User: Here is a nanobody designed against the HTH-type transcriptional repressor YtrA from Oceanivirga.

Starting design: QVQLVESGGGLVQAGGSLRLSCAASGFTVDSKNMYWYRQAPGKEREWVAAIYKGGDEAEYADSVKGRFTISRDNAKNTVYLQMNSLKPEDTAVYYCYVYNGGKYWGQGTQVTVSA

Target: MEFNNKSPIYIQIVDEIIDDIIKKKYVAGEKMISIRDLAVKYTINQNTAMKCLKELELLGIIENRRGIGYFLTEDSKKISSLKKEKVKTSIKNFIKDMSVAGFTKDEIIELIEKEYE

The two are predicted to dock like this:
Amino acid sequence: MEFNNKSPIYIQIVDEIIDDIIKKKYVAGEKMISIRDLAVKYTINQNTAMKCLKELELLGIIENRRGIGYFLTEDSKKISSLKKEKVKTSIKNFIKDMSVAGFTKDEIIELIEKEYE
Amino acid sequence: QVQLVESGGGLVQAGGSLRLSCAASGFTVDSKNMYWYRQAPGKEREWVAAIYKGGDEAEYADSVKGRFTISRDNAKNTVYLQMNSLKPEDTAVYYCYVYNGGKYWGQGTQVTVSA
Repeated sequence: MEFNNKSPIYIQIVDEIIDDIIKKKYVAGEKMISIRDLAVKYTINQNTAMKCLKELELLGIIENRRGIGYFLTEDSKKISSLKKEKVKTSIKNFIKDMSVAGFTKDEIIELIEKEYE
Repeated sequence: QVQLVESGGGLVQAGGSLRLSCAASGFTVDSKNMYWYRQAPGKEREWVAAIYKGGDEAEYADSVKGRFTISRDNAKNTVYLQMNSLKPEDTAVYYCYVYNGGKYWGQGTQVTVSA
């Protein structure tokens, strides 16, 4: 994974894990990667890896089982809500970028329709 | 004992249809989220469809939307995957999955779609 300089590294890792969860790459109830293994995978220190898992826990999509680790929630509503919010944010950022570039709403719609052709 | 048994796989030509069955025992299929996954040779397992507990709410991978339909029959305690407009890319072993205090997979059923 290549990191950009627009956001903290742990946020970029969290976003990648969220994308995998949304795509259902992990099964419901699956044990998540450990802090140690996450640190090795992304070449980060363990404090940063812990931040990643804590952020996912705060979002309600993984659950800490004391003495065992973190597990992916079986609550599909939490995952669905996260997916909707992620899409909403992406649309807002796209509209902002297009507005900065000088495109009107109608021009954006026309371009989008043309790409579906 | 939680057990899942898939059936209904086979050989079909592109454009054809198949219906897979996942017979469950040890729990009722309307009490849990139920999932279909598939794995083609040399590839990672990928999610295909989900049907959520307590109703008919379903979700599909983009690659199968509009072609596949997941459903359940509570009287037979069975989950189905209706696969229409099949493509060679749908060729895989299809697995039923449930989380019920633990992870449970069926043995899989082979679907082969010829050109």

How does the nanobody sit?

Model: It covers a lysine-rich patch formed by two target stretches, I22 to K31 and E74 to K83. Numbering is sequential along each chain, not an antibody scheme. All structures and outcomes here are predictions, with no measured affinities behind them.

Binder Y37, Y97 and W105 gather around target V27, while Y37 and Y97 hydrogen-bond to the target backbone at K24 and A28, respectively. Binder Y35 and W47 lie against target K24, and binder Y99 reaches target A28, G29, R65 and E74. Binder N33, Y52 and E59 add contacts along the second stretch.

User: What does E59K do?

Model: In the starting design, our first parent, E59 in CDR2 forms salt bridges with target K24 and K83. The change is predicted to be strongly deleterious, and the variant cannot be placed reliably on the target. Reversing the charge probably turns attraction to those lysines into repulsion.

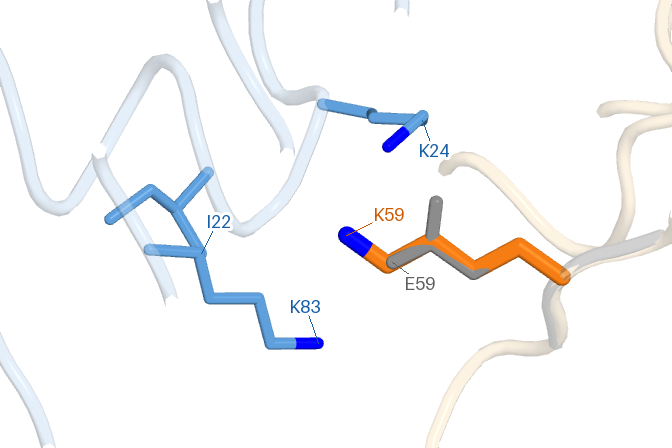
E59K laid onto the parent's pose near target I22, K24 and K83, with the old side chain gray, the new one orange and target residues blue. Throughout, dashed lines are the polar contacts of just the one model drawn; only those that persist from model to model count as bonds in the text.

User: And Y52T?

Model: Binder Y52, also in CDR2, rests against target S76. This variant ranks far lower than the parent and has no dependable binding orientation. Threonine keeps a hydroxyl, but is likely too short to cover the helix surface that the ring reaches.

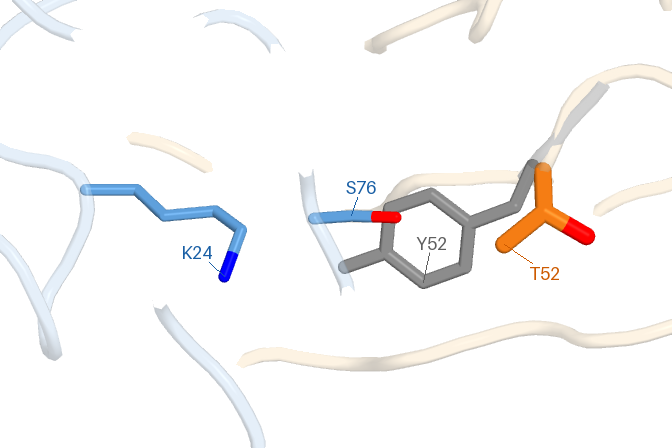
Y52T laid onto the parent's pose, with target K24 and S76.

User: What about Y35D?

Model: Y35 in CDR1 lies against target K24 and A28. Predicted binding is much weaker with aspartate, and no convincing complex emerges. An acid might seem suited to a lysine-rich patch, but it presumably cannot replace the ring's broad contact and is costly to shield from water.

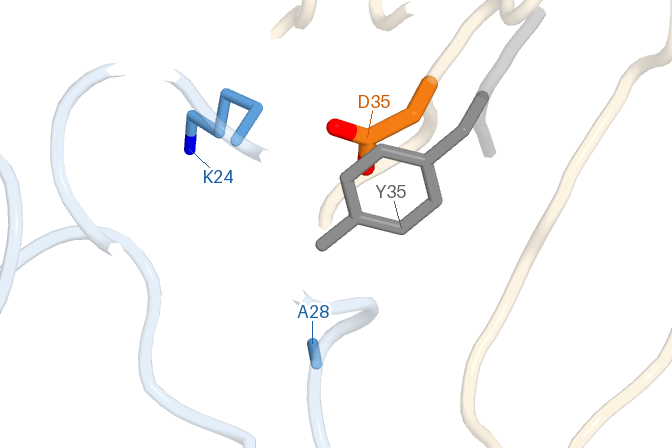
Y35D beside target K24 and A28.

User: How does N33G fare?

Model: N33 in CDR1 hydrogen-bonds to the backbone of target E74. The modelled interface deteriorates sharply, leaving the binder's placement uncertain. Glycine removes the side chain and may also loosen the loop, and either effect could contribute.

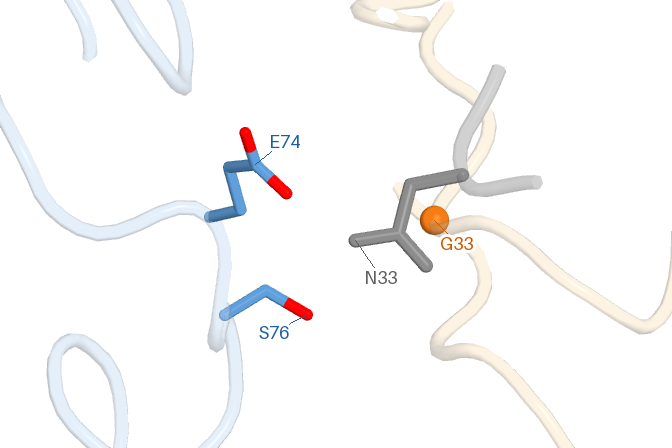
N33G with target E74 and S76.

User: What happens with K103T?

Model: K103 in CDR3 only grazes target V27. The variant ranks far below the parent, with no trustworthy docking arrangement. So faint a contact does not explain a loss this large.

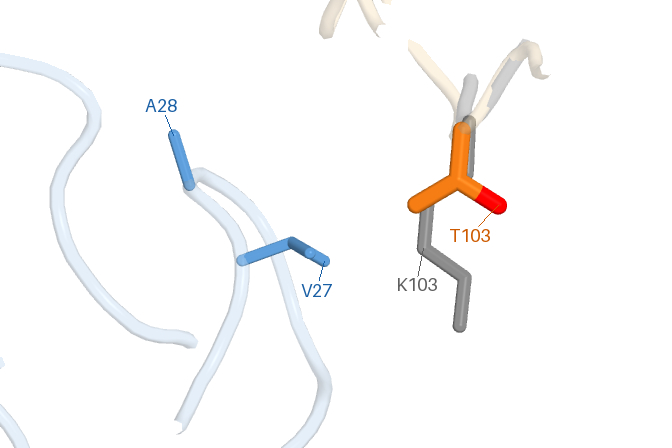
K103T laid onto the parent's pose, near target V27 and A28.

User: And Y52G?

Model: This removes the binder side chain that leans on target S76. It is predicted to be highly deleterious, and the binder finds no settled position. As with threonine, the likely problem is lost bulk against the helix, perhaps compounded here by a more flexible CDR2.

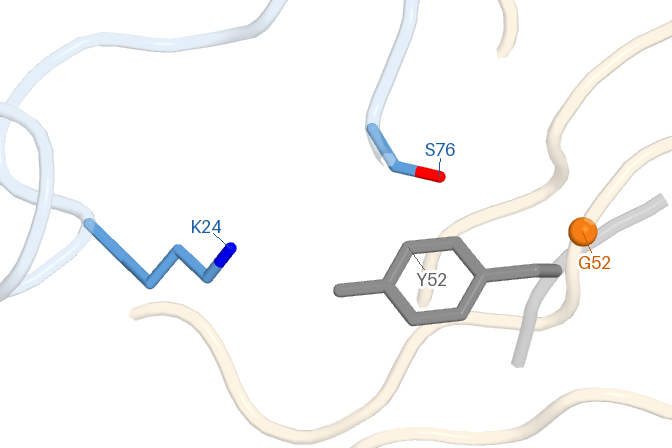
Y52G with target K24 and S76.

User: What does Y97M do?

Model: Y97 in CDR3 contacts target V27 and hydrogen-bonds to the backbone of target A28. With methionine, predicted binding is much stronger, and this variant becomes the parent.

M97 still meets target V27, but the whole binder shifts. Binder Y35 gains contact with target V27, binder W47 reaches target K23, and binder E44 forms a salt bridge with target K25. In exchange, binder N33 loses its hydrogen bond to target E74, Y35 leaves target A28, and binder Y37 leaves target V27. A flexible, nonpolar side chain may let the entire face settle more snugly than the rigid ring allows.

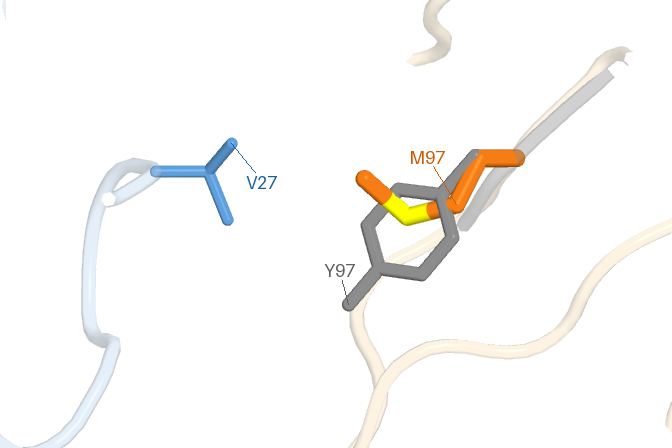
Y97M at target V27, with the old binder laid onto the new pose.

User: What about M97G on that parent?

Model: Binder M97 sits against target V27. Glycine there ranks far lower, and no reliable complex is predicted, so methionine stays. This suggests that making room is not enough: the position also needs a side chain that touches the valine.

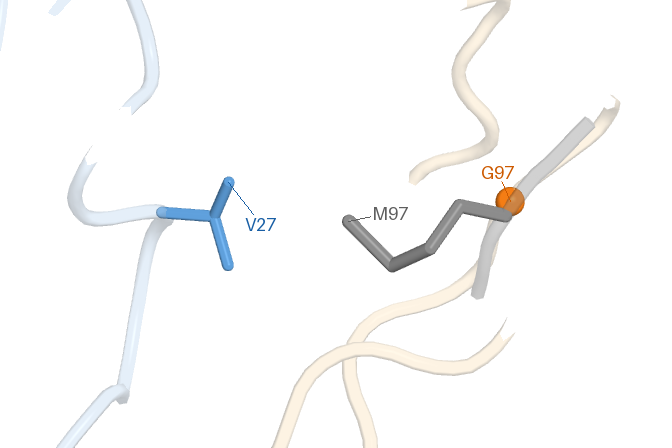
M97G laid onto the parent's pose at target V27.

User: How does K53L compare?

Model: K53 in CDR2 makes only glancing contact with target E74. Predicted binding is weaker than the parent's. Leucine makes no consistent contact with the target, and the change may remove a loose electrostatic attraction to that glutamate.

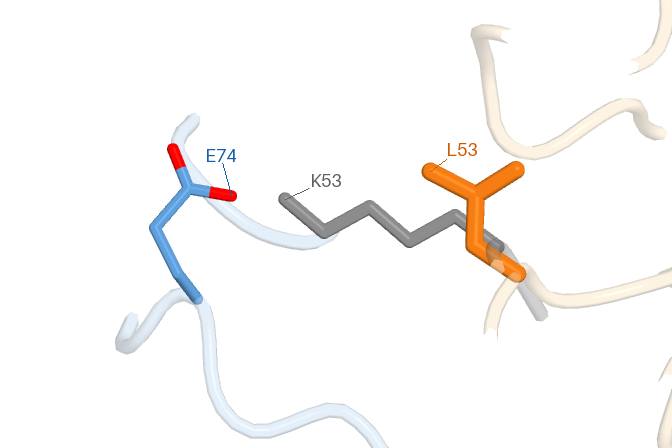
K53L near target E74.

User: And E57F?

Model: E57 in CDR2 just brushes target K77. The modelled interface improves, and the new parent carries both Y97M and E57F. The phenylalanine lies across target S76, K77 and S80. Although these residues are polar, their carbon atoms offer a surface that a ring can cover, which probably contributes more than a marginal pairing of charges.

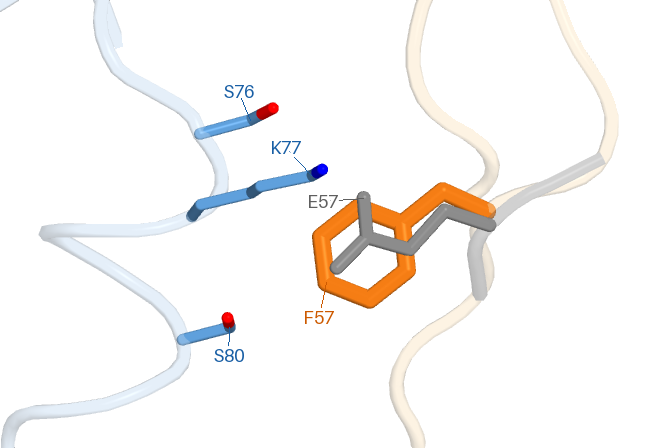
E57F with target S76, K77 and S80.

User: What happens with Y52F?

Model: Binder Y52 still rests on target S76, and this change removes only its hydroxyl. The variant ranks lower. F52 keeps that contact, but neighbouring binder F57 loses touch with target S76 and K77. The hydroxyl may help hold the two rings in a useful arrangement, though no specific hydrogen bond is evident.

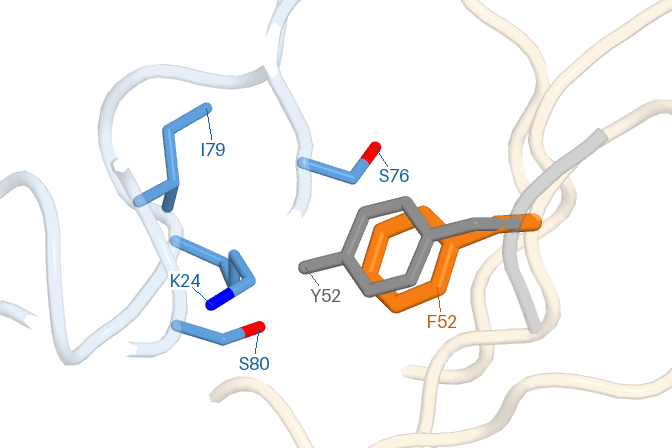
Y52F among target K24, S76, I79 and S80.

User: And Y52L?

Model: Here a branched aliphatic side chain replaces the binder's ring against target S76. The change is predicted to be deleterious. L52 maintains the contact, and hydrogen bonds appear from binder N33 to target S76 and from binder E59 to target S80. However, binder F57 comes away from target S76. Both leucine and phenylalanine disturb F57, suggesting that tyrosine supports its neighbour in a way these new bonds cannot make up for.

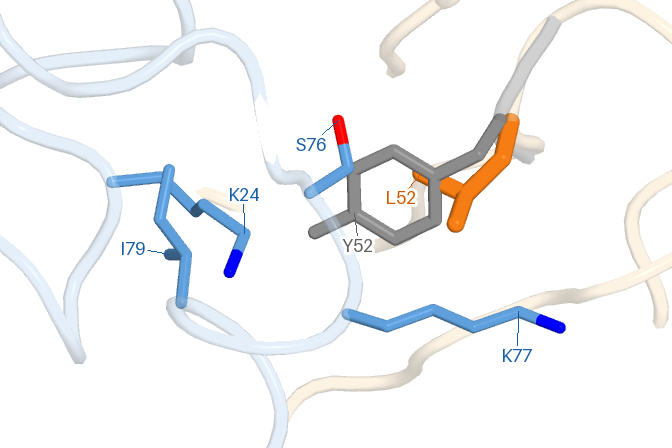
Y52L among target K24, S76, K77 and I79.

User: What does Y35W do?

Model: In the current parent, binder Y35 contacts target V27. The modelled interface deteriorates with tryptophan. W35 still meets the valine, and binder Y99 gains a hydrogen bond to the backbone of target K31, but binder W47 loses target K23. The larger ring probably nudges the binder away from a better overall fit.

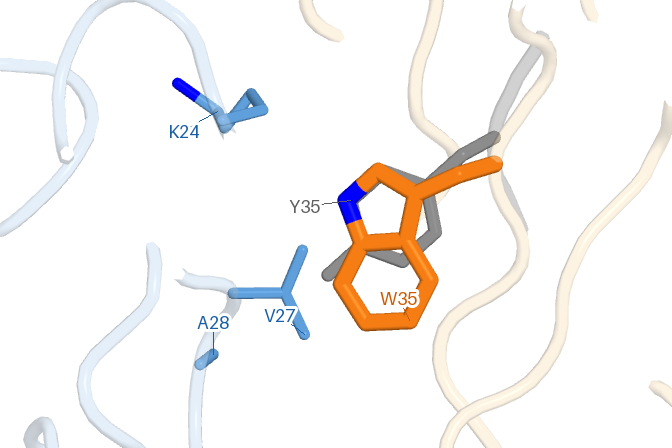
Y35W with target K24, V27 and A28.

User: How about N33W?

Model: Binder N33 now only skims target A28. This variant ranks far lower than the parent. Tryptophan reaches target A28, S76 and I79, but binder F57 loses target S76 and K77, and binder E59 loses target S80. The bulky ring seems to gain its own contacts by wedging CDR2 off the helix.

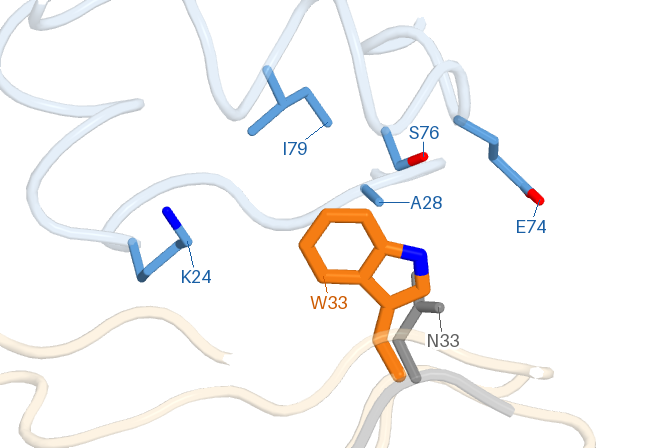
N33W among target K24, A28, E74, S76 and I79.

User: What is predicted for Y35A?

Model: This trims the binder's ring at target V27 to a methyl group. Binding is predicted to be much weaker, with no well-defined placement. Alanine likely leaves a gap in the interface. Together with the aspartate and tryptophan variants, this points to a site suited to a ring of tyrosine's size.

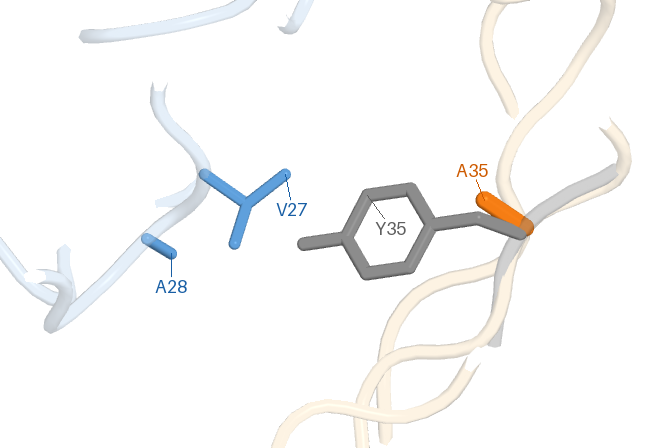
Y35A laid onto the parent's pose, near target V27 and A28.

User: And E59L?

Model: In this parent, binder E59 forms a salt bridge with target K24 and touches target S80. Leucine is predicted to be severely deleterious, and the binding orientation becomes uncertain. Since both a neutral and a positive replacement fare badly, the negative charge itself probably matters.

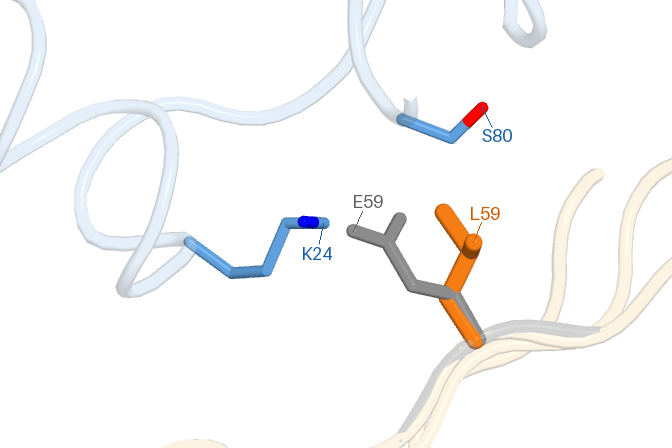
E59L laid onto the parent's pose, with target K24 and S80.

User: Which design ranks highest overall?

Model: The one carrying E57F and Y97M, which ranks far above the start and has a confidently predicted interface.

Its sequence is: QVQLVESGGGLVQAGGSLRLSCAASGFTVDSKNMYWYRQAPGKEREWVAAIYKGGDFAEYADSVKGRFTISRDNAKNTVYLQMNSLKPEDTAVYYCMVYNGGKYWGQGTQVTVSA

Binder Y35, M97 and Y99 surround target V27, with Y99 extending to target G29 and E30. Binder K103 now hydrogen-bonds to the backbone of target K25 and forms a salt bridge with target E30. Binder Y52 and F57 cover the target helix around S76. Binder E59, E44 and D62 pair with target K24, K25 and K83, respectively, although binder K65 also lies near that last lysine, a possible source of repulsion.

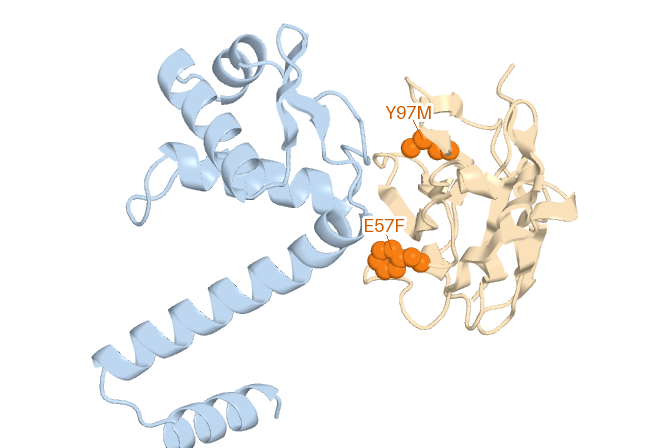
The whole final complex, with the target pale blue, the binder pale orange and the side chains changed by E57F and Y97M as orange spheres.

User: So what does this target want from a binder?

Model: The predictions favor a fitted, largely nonpolar cluster around target V27, with flexible methionine at binder position 97 and tyrosine at 35. Along the target helix from S76 to S80, they favor two aromatic rings, tyrosine at binder position 52 and phenylalanine at 57.

They also favor complementary charges, above all binder E59 facing target K24, along with keeping binder K53 and K103. In the binder's framework, Y37 bonds to the target backbone, W47 covers target K23 and K24, and E44 and D62 supply salt bridges, though no variant tests these four.

The changes to avoid are removing the acid at binder position 59, shrinking 35, 52 or 97 to small residues, putting glycine at 33, and crowding 33 or 35 with tryptophan. Added contacts appear to help only when the surrounding interface fits well around them.